The target was the ribonuclease P protein component from Nitrospirales.

Target sequence: MTTSGFSHIMARHRHILRNRANFQRMFDEGSWVRTEYFKILHRPNELPHNRIGIMVGRRFGNAVKRNRAKRVFREVTRHGRIDLTKNTDLVFFPRRGMEKVPYHVINQAWQSTLVKHGLVQKLPVE

Starting nanobody, numbered sequentially along the chain: DVQLQASGGGSVQAGGSLRLSCVASQNIADVKYLGWYRQVPGSQRERVALILIGRPTYAGSVEGRFTISRDNAKNSIYLQMNNLKPEDSAVYYCRASPGGNYWGQGTQVTVSS

In silico complex, binder last:
Amino acid sequence: MTTSGFSHIMARHRHILRNRANFQRMFDEGSWVRTEYFKILHRPNELPHNRIGIMVGRRFGNAVKRNRAKRVFREVTRHGRIDLTKNTDLVFFPRRGMEKVPYHVINQAWQSTLVKHGLVQKLPVE
Amino acid sequence: DVQLQASGGGSVQAGGSLRLSCVASQNIADVKYLGWYRQVPGSQRERVALILIGRPTYAGSVEGRFTISRDNAKNSIYLQMNNLKPEDSAVYYCRASPGGNYWGQGTQVTVSS
């Protein structure tokens, strides 16, 4: 049996919100954070991992613009120096125009948001 | 910010119908969570109908009798309530979650025996 450590990390980091009941719970009980570039909706979960996703509606732009926003989301959640705290469900909602903003600006906003709202992974309690 | 204004409540005999309306101050076409809730004094607000990512669902107590819908051109959410029962009496609130949680001010529905 072969298990890639990279695949395991990616799976835990990139677990997708798929279940309608989980989305319903997110909207029912989650906390909104709004920035100039994006909004996020987050709540604690009772799992040993995070689940993260992105919602990009048709009013955001065409397929090229939407794919660009999804790429930025993937990069900031994967390549940032600050990890999302464990046991968190999070949905990212890019605002129109975010796809035109330099990556480093979005990355800084992302990190600042995690710090400001206590979503940064801290030194291990586990 | 989104402002929601609910209307259409009133008094009706059991078996009757009412249609609630909720007008949003902003475009709601991309809003993924739109709902109707109700509350009787002393109880928690309960969800009775929800459109989540375009799909409507209902509380068991109202399924088959209530229909939630939306009209994006009018920035409006509706609740058609048929075959009303005394236990449906409550203040009804609309809700939208476009990037915050926004509630209407409520509209009273009273169903007499």

All structures and binding outcomes here were computed rather than measured.

## Round 1: N27S+D30V

In the binder's CDR1, Asn27 grazed target Arg59, while Asp30 lay against that arginine and hydrogen-bonded to its backbone. Following N27S+D30V, predicted binding was greatly reduced, and the starting design remained the incumbent. No reliable pose emerged, perhaps because valine offered Arg59 neither a side-chain hydrogen bond nor an opposite charge.

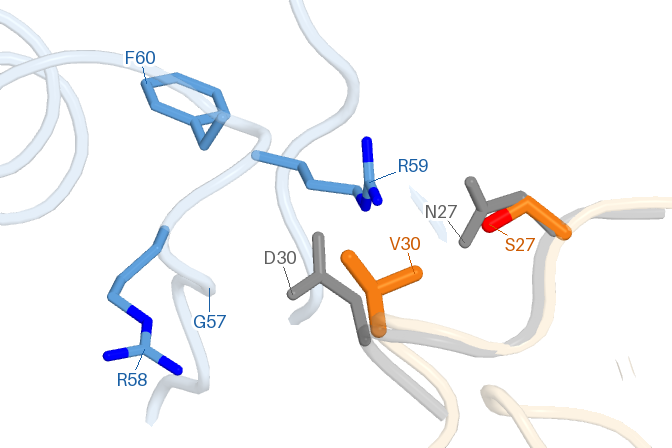
D30V and N27S overlaid near target Arg58 and Arg59, with old side chains gray, new ones orange and target residues blue. Only one of the repeated predictions is pictured each time, with dashes for its possible hydrogen bonds; the text counts only contacts that most of the models share.

## Round 2: K32L+Y33T

Binder Lys32 rested on target Met55, while Tyr33 covered target Phe27 and Asp28 and hydrogen-bonded to the latter. K32L+Y33T probably impaired binding severely, by the prediction, and was dropped. The variant could not be placed with confidence. Threonine may have been too short to replace the tyrosine's ring and distal hydroxyl.

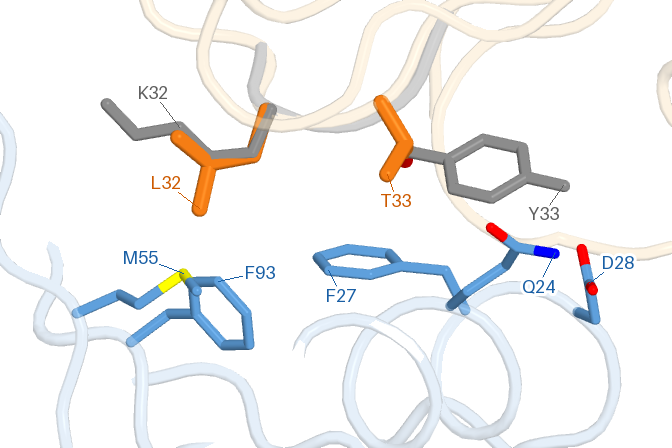
Y33T and K32L overlaid near target Phe27, Asp28 and Met55.

## Round 3: V31I+L52F

Binder Val31 had no steady partner. Leu52, in CDR2, sat against the target's helical Arg20, Phe23, Gln24 and Phe27, with a backbone hydrogen bond to Arg20. Here is what V31I+L52F did: it raised predicted affinity, and the variant became the incumbent.

Phe52 kept the same partners and Ile31 gained none, while binder Ile53 and Ser97 lost their packing against target Phe23 and Phe27, respectively. A ring may have suited this partly aromatic patch, but the contacts did not clearly explain the gain, and neither change was tested alone.

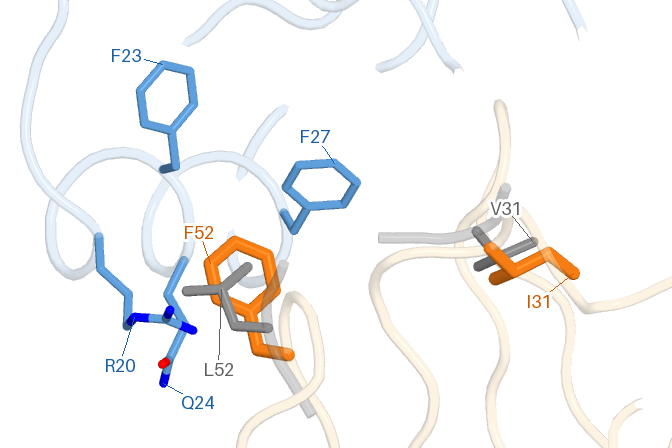
L52F and V31I with target Arg20, Phe23, Gln24 and Phe27.

## Round 4: F52Y+I53G+G100W

Binder Phe52 occupied that helical patch, Ile53 brushed target Arg20 and Met55, and Gly100 skimmed target Trp32 and Arg34. What F52Y+I53G+G100W did to modelled binding, relative to the incumbent, was reduce it sharply.

The nanobody shifted pose: Tyr52 met target Glu29 and Glu46, Trp100 met target Ser31 and His42, and Gly53 had no steady contact. A looser CDR2 or bulkier CDR3 could have disfavored the original fit.

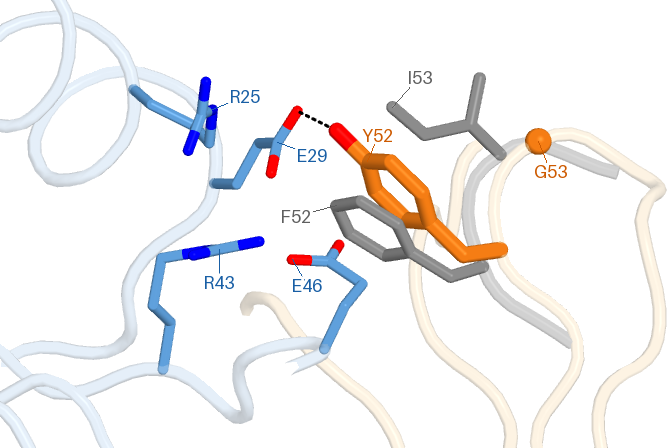
F52Y and I53G near target Glu29 and Glu46, with the old binder laid onto the new pose.

## Round 5: D30S+Y33F+N101F

In the incumbent, Asp30 formed a salt bridge with target Arg59, Tyr33 hydrogen-bonded to target Asp28, and Asn101 lightly touched target Phe27, Gly30 and Trp32. Following D30S+Y33F+N101F, computed binding fell steeply. There was no dependable pose, plausibly because both the charge and the hydroxyl behind those polar links were gone.

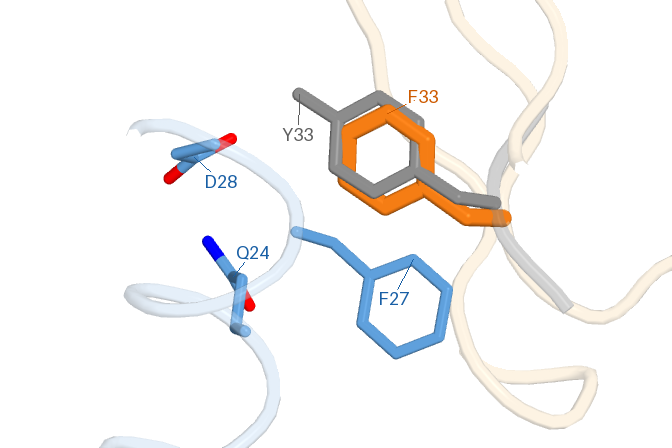
Y33F overlaid near target Gln24, Phe27 and Asp28.

## Round 6: Y33N+L50G+F52Y

All three binder positions faced the target helix: Tyr33 at its Phe27 and Asp28, Leu50 at its Gln24, and Phe52 alongside. Y33N+L50G+F52Y was predicted to impair binding badly. The model settled on no clear arrangement. Shrinking two side chains probably removed much of the surface that cradled the helix.

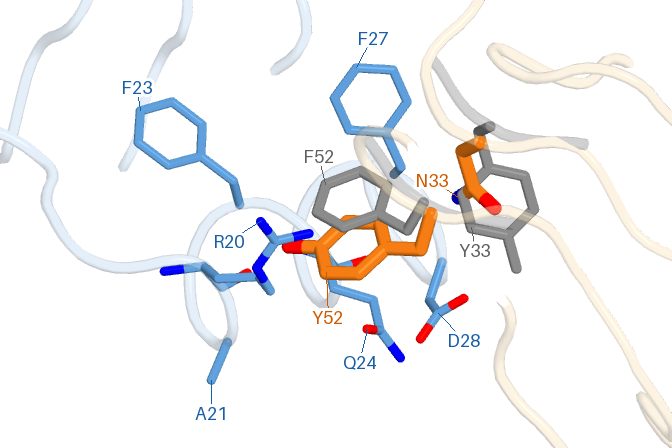
F52Y and Y33N overlaid near target Arg20, Phe23, Phe27 and Asp28.

## Round 7: N27G+Y33G+F52K

Binder Asn27 only just reached target Arg59, whereas Tyr33 and Phe52 both pressed on target Phe27. Here is what N27G+Y33G+F52K did: it lowered expected affinity drastically. No credible complex formed. Both rings were gone, and lysine may also have been repelled by target Arg20.

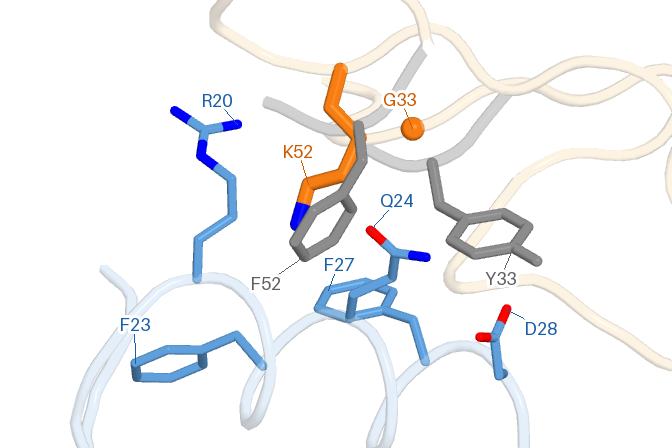
F52K and Y33G overlaid near target Arg20, Phe27 and Asp28.

## Round 8: Y33R+S97Y

Binder Tyr33 engaged target Phe27 and Asp28, while Ser97, in CDR3, grazed target Phe27 and Trp32. Relative to the incumbent, Y33R+S97Y greatly reduced predicted binding. Its placement was uncertain. Arginine could in principle pair with target Asp28, but may have replaced the ring poorly, and Tyr97 may have crowded the interface.

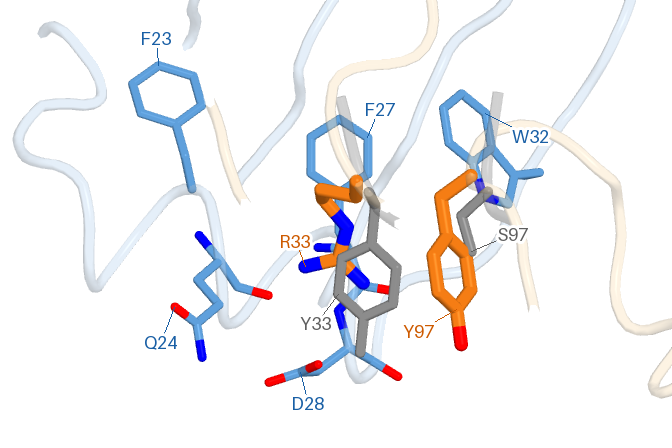
Y33R and S97Y overlaid near target Phe27, Asp28 and Trp32.

## Round 9: L50S+R55P+G99F

Binder Leu50 contacted target Gln24, Arg55 lay against target Arg20 despite their like charges, and Gly99 made a backbone hydrogen bond to target Arg34. Following L50S+R55P+G99F, modelled binding was much weaker. No trustworthy pose remained. Adding proline and replacing glycine both restrict the backbone, which might have outweighed any relief of repulsion.

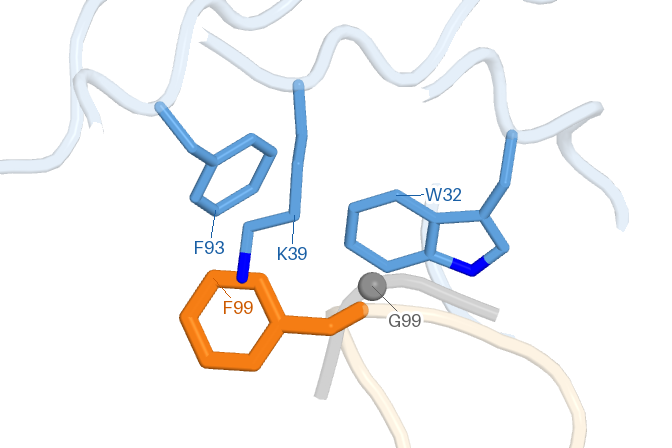
G99F overlaid near target Trp32, Lys39 and Phe93.

## Round 10: D30N+Y33W+G100Q

Binder Asp30 paired with target Arg59, Tyr33 bonded to target Asp28, and Gly100 brushed target Trp32 and Arg34. D30N+Y33W+G100Q probably impaired binding heavily, according to the model. The binding geometry was unresolved. Asparagine lacks the charge and tryptophan the hydroxyl, so similar-looking residues may have missed the useful chemistry.

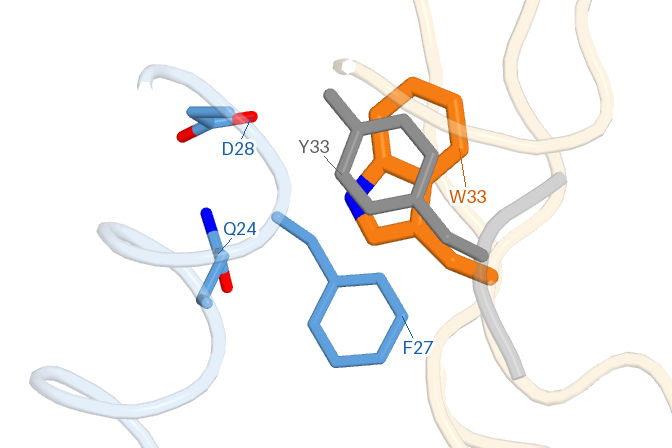
Y33W overlaid near target Gln24, Phe27 and Asp28.

## Round 11: I53V+R55K+R95Y

Binder Ile53 and Arg55 bordered target Arg20, and Arg95 hydrogen-bonded to the backbone of target Phe27. Here is what I53V+R55K+R95Y did: it cut predicted affinity sharply.

In a different pose, Tyr95 lay on target Pro44, Val53 grazed target His117, and Lys55 had no regular partner. Losing the Arg95 bond seemed the likeliest cause, since the other changes were conservative.

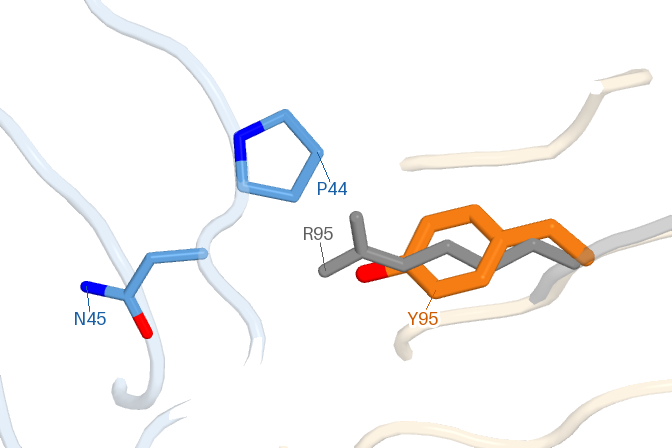
R95Y near target Pro44 and Asn45, with the old binder laid onto the new pose.

## Round 12: N27A+K32Y+Y33R

Within CDR1, Asn27 skimmed target Arg59, Lys32 met target Met55, and Tyr33 held target Phe27 and Asp28. What N27A+K32Y+Y33R did to computed binding was take it far below the incumbent's. No convincing pose appeared, and losing Tyr33 could have masked any benefit of a ring at binder position 32.

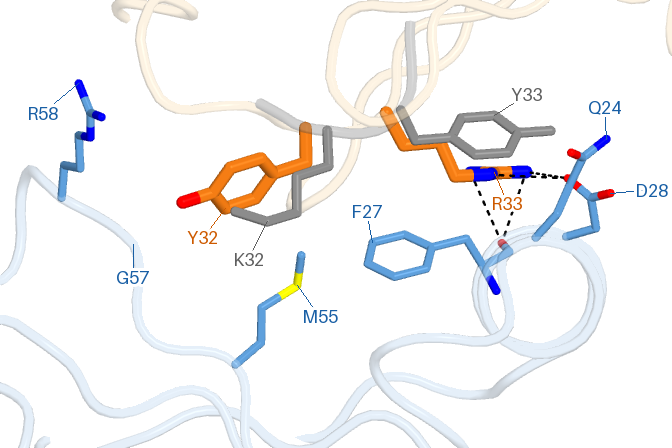
Y33R and K32Y with target Phe27, Asp28 and Met55.

## Round 13: Y33R+G99S

Binder Tyr33 bonded to target Asp28, and the Gly99 backbone to target Arg34. Following Y33R+G99S, predicted binding dropped steeply. The nanobody again lacked a well-defined position, adding to the suspicion that arginine could not replace Tyr33, although serine might also have disturbed CDR3.

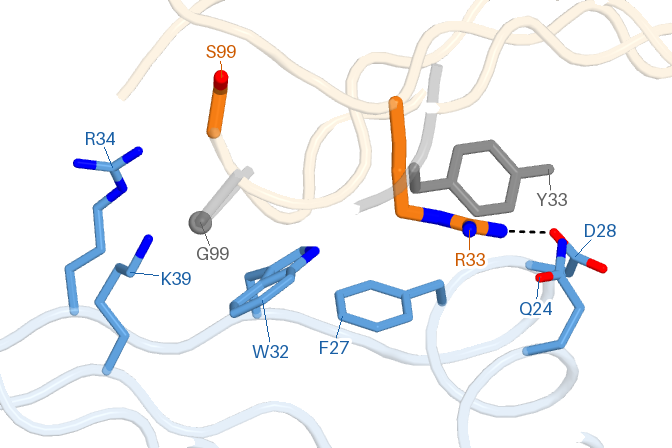
Y33R and G99S with target Phe27, Asp28, Trp32 and Arg34.

## Round 14: D30S+Y33V+G99S

Binder Asp30, Tyr33 and Gly99 made polar links to target Arg59, Asp28 and Arg34, respectively. D30S+Y33V+G99S was predicted to impair binding severely. No firm pose was found, possibly because several separate attachments were weakened at once.

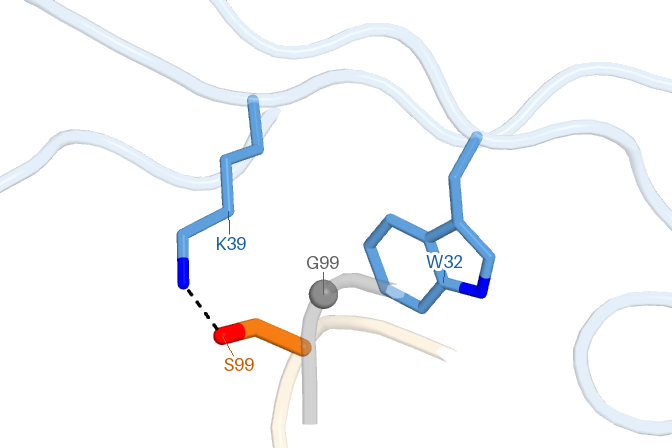
G99S with target Trp32 and Lys39.

## Round 15: F52Y+R95E+N101R

Three binder residues converged on target Phe27: Phe52 packed against it, Arg95 bonded to its backbone, and Asn101 brushed it. Here is what F52Y+R95E+N101R did: it greatly lowered expected affinity. The complex could not be modelled reliably. Glutamate would lose the arginine's hydrogen bond and might repel target Asp28.

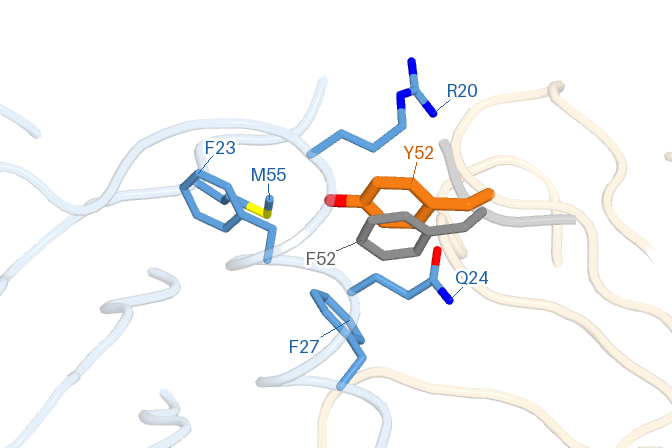
F52Y overlaid near target Arg20, Phe23, Gln24 and Phe27.

## Round 16: K32F+I53L+P98W

Binder Lys32 rested on target Met55, Ile53 grazed target Arg20 and Met55, and Pro98 made a backbone hydrogen bond to target Lys39. What K32F+I53L+P98W did to predicted binding, relative to the incumbent, was improve it, and all three changes were kept.

Phe32 now spanned target Phe27 and Met55. Trp98 traded the hydrogen bond for packing against target Lys39 and Phe93, while Leu53 merely brushed target Ser4. Binder Ser97 regained its packing against target Phe27 and hydrogen-bonded to that residue's backbone and to target Trp32. The new rings probably covered more nonpolar surface, though no single change could be credited.

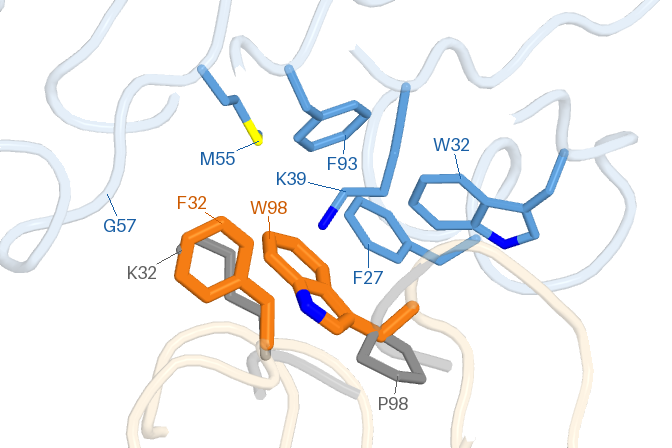
K32F and P98W with target Phe27, Lys39, Met55 and Phe93.

## The final design and what the target favored

The best design carried V31I+K32F+L52F+I53L+P98W. Its predicted binding was far better than the starting nanobody's, with moderate confidence in the interface.

Final sequence: DVQLQASGGGSVQAGGSLRLSCVASQNIADIFYLGWYRQVPGSQRERVALIFLGRPTYAGSVEGRFTISRDNAKNSIYLQMNNLKPEDSAVYYCRASWGGNYWGQGTQVTVSS

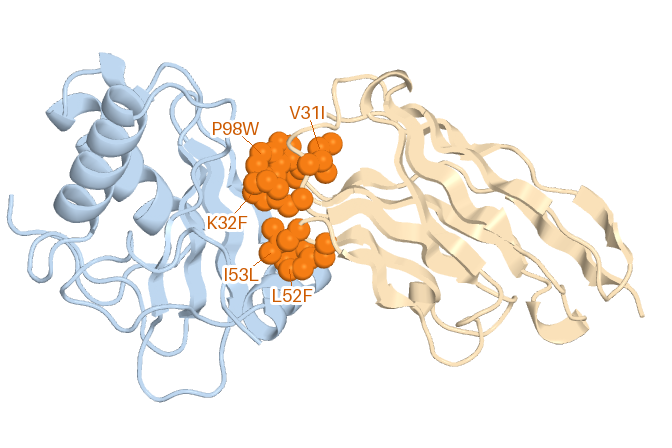
The final complex, with the target pale blue, the binder pale orange and side chains differing from the start as orange spheres.

The predictions favored aromatic binder residues around target Phe27: Phe52 along the helix, Phe32 reaching to target Met55, and Tyr33 offering its hydroxyl to target Asp28. Binder Leu50 added packing at target Gln24, and Trp98 at target Lys39 and Phe93. Polar links surrounded this core: binder Asp30 to target Arg59, binder Arg47 and Arg95 to target Asp28, binder Ser97 to target Phe27 and Trp32, and binder Asp1 and Tyr102 to target Arg34.

On the binder, the predictions argued against replacing Tyr33, Arg95 or Gly99, neutralizing Asp30, shrinking Leu50, or putting tyrosine or lysine at position 52. Each was tried only alongside other changes, so these cautions are inferences, best supported for Tyr33. The favored route was to keep the polar side-chain anchors and extend aromatic packing beside them.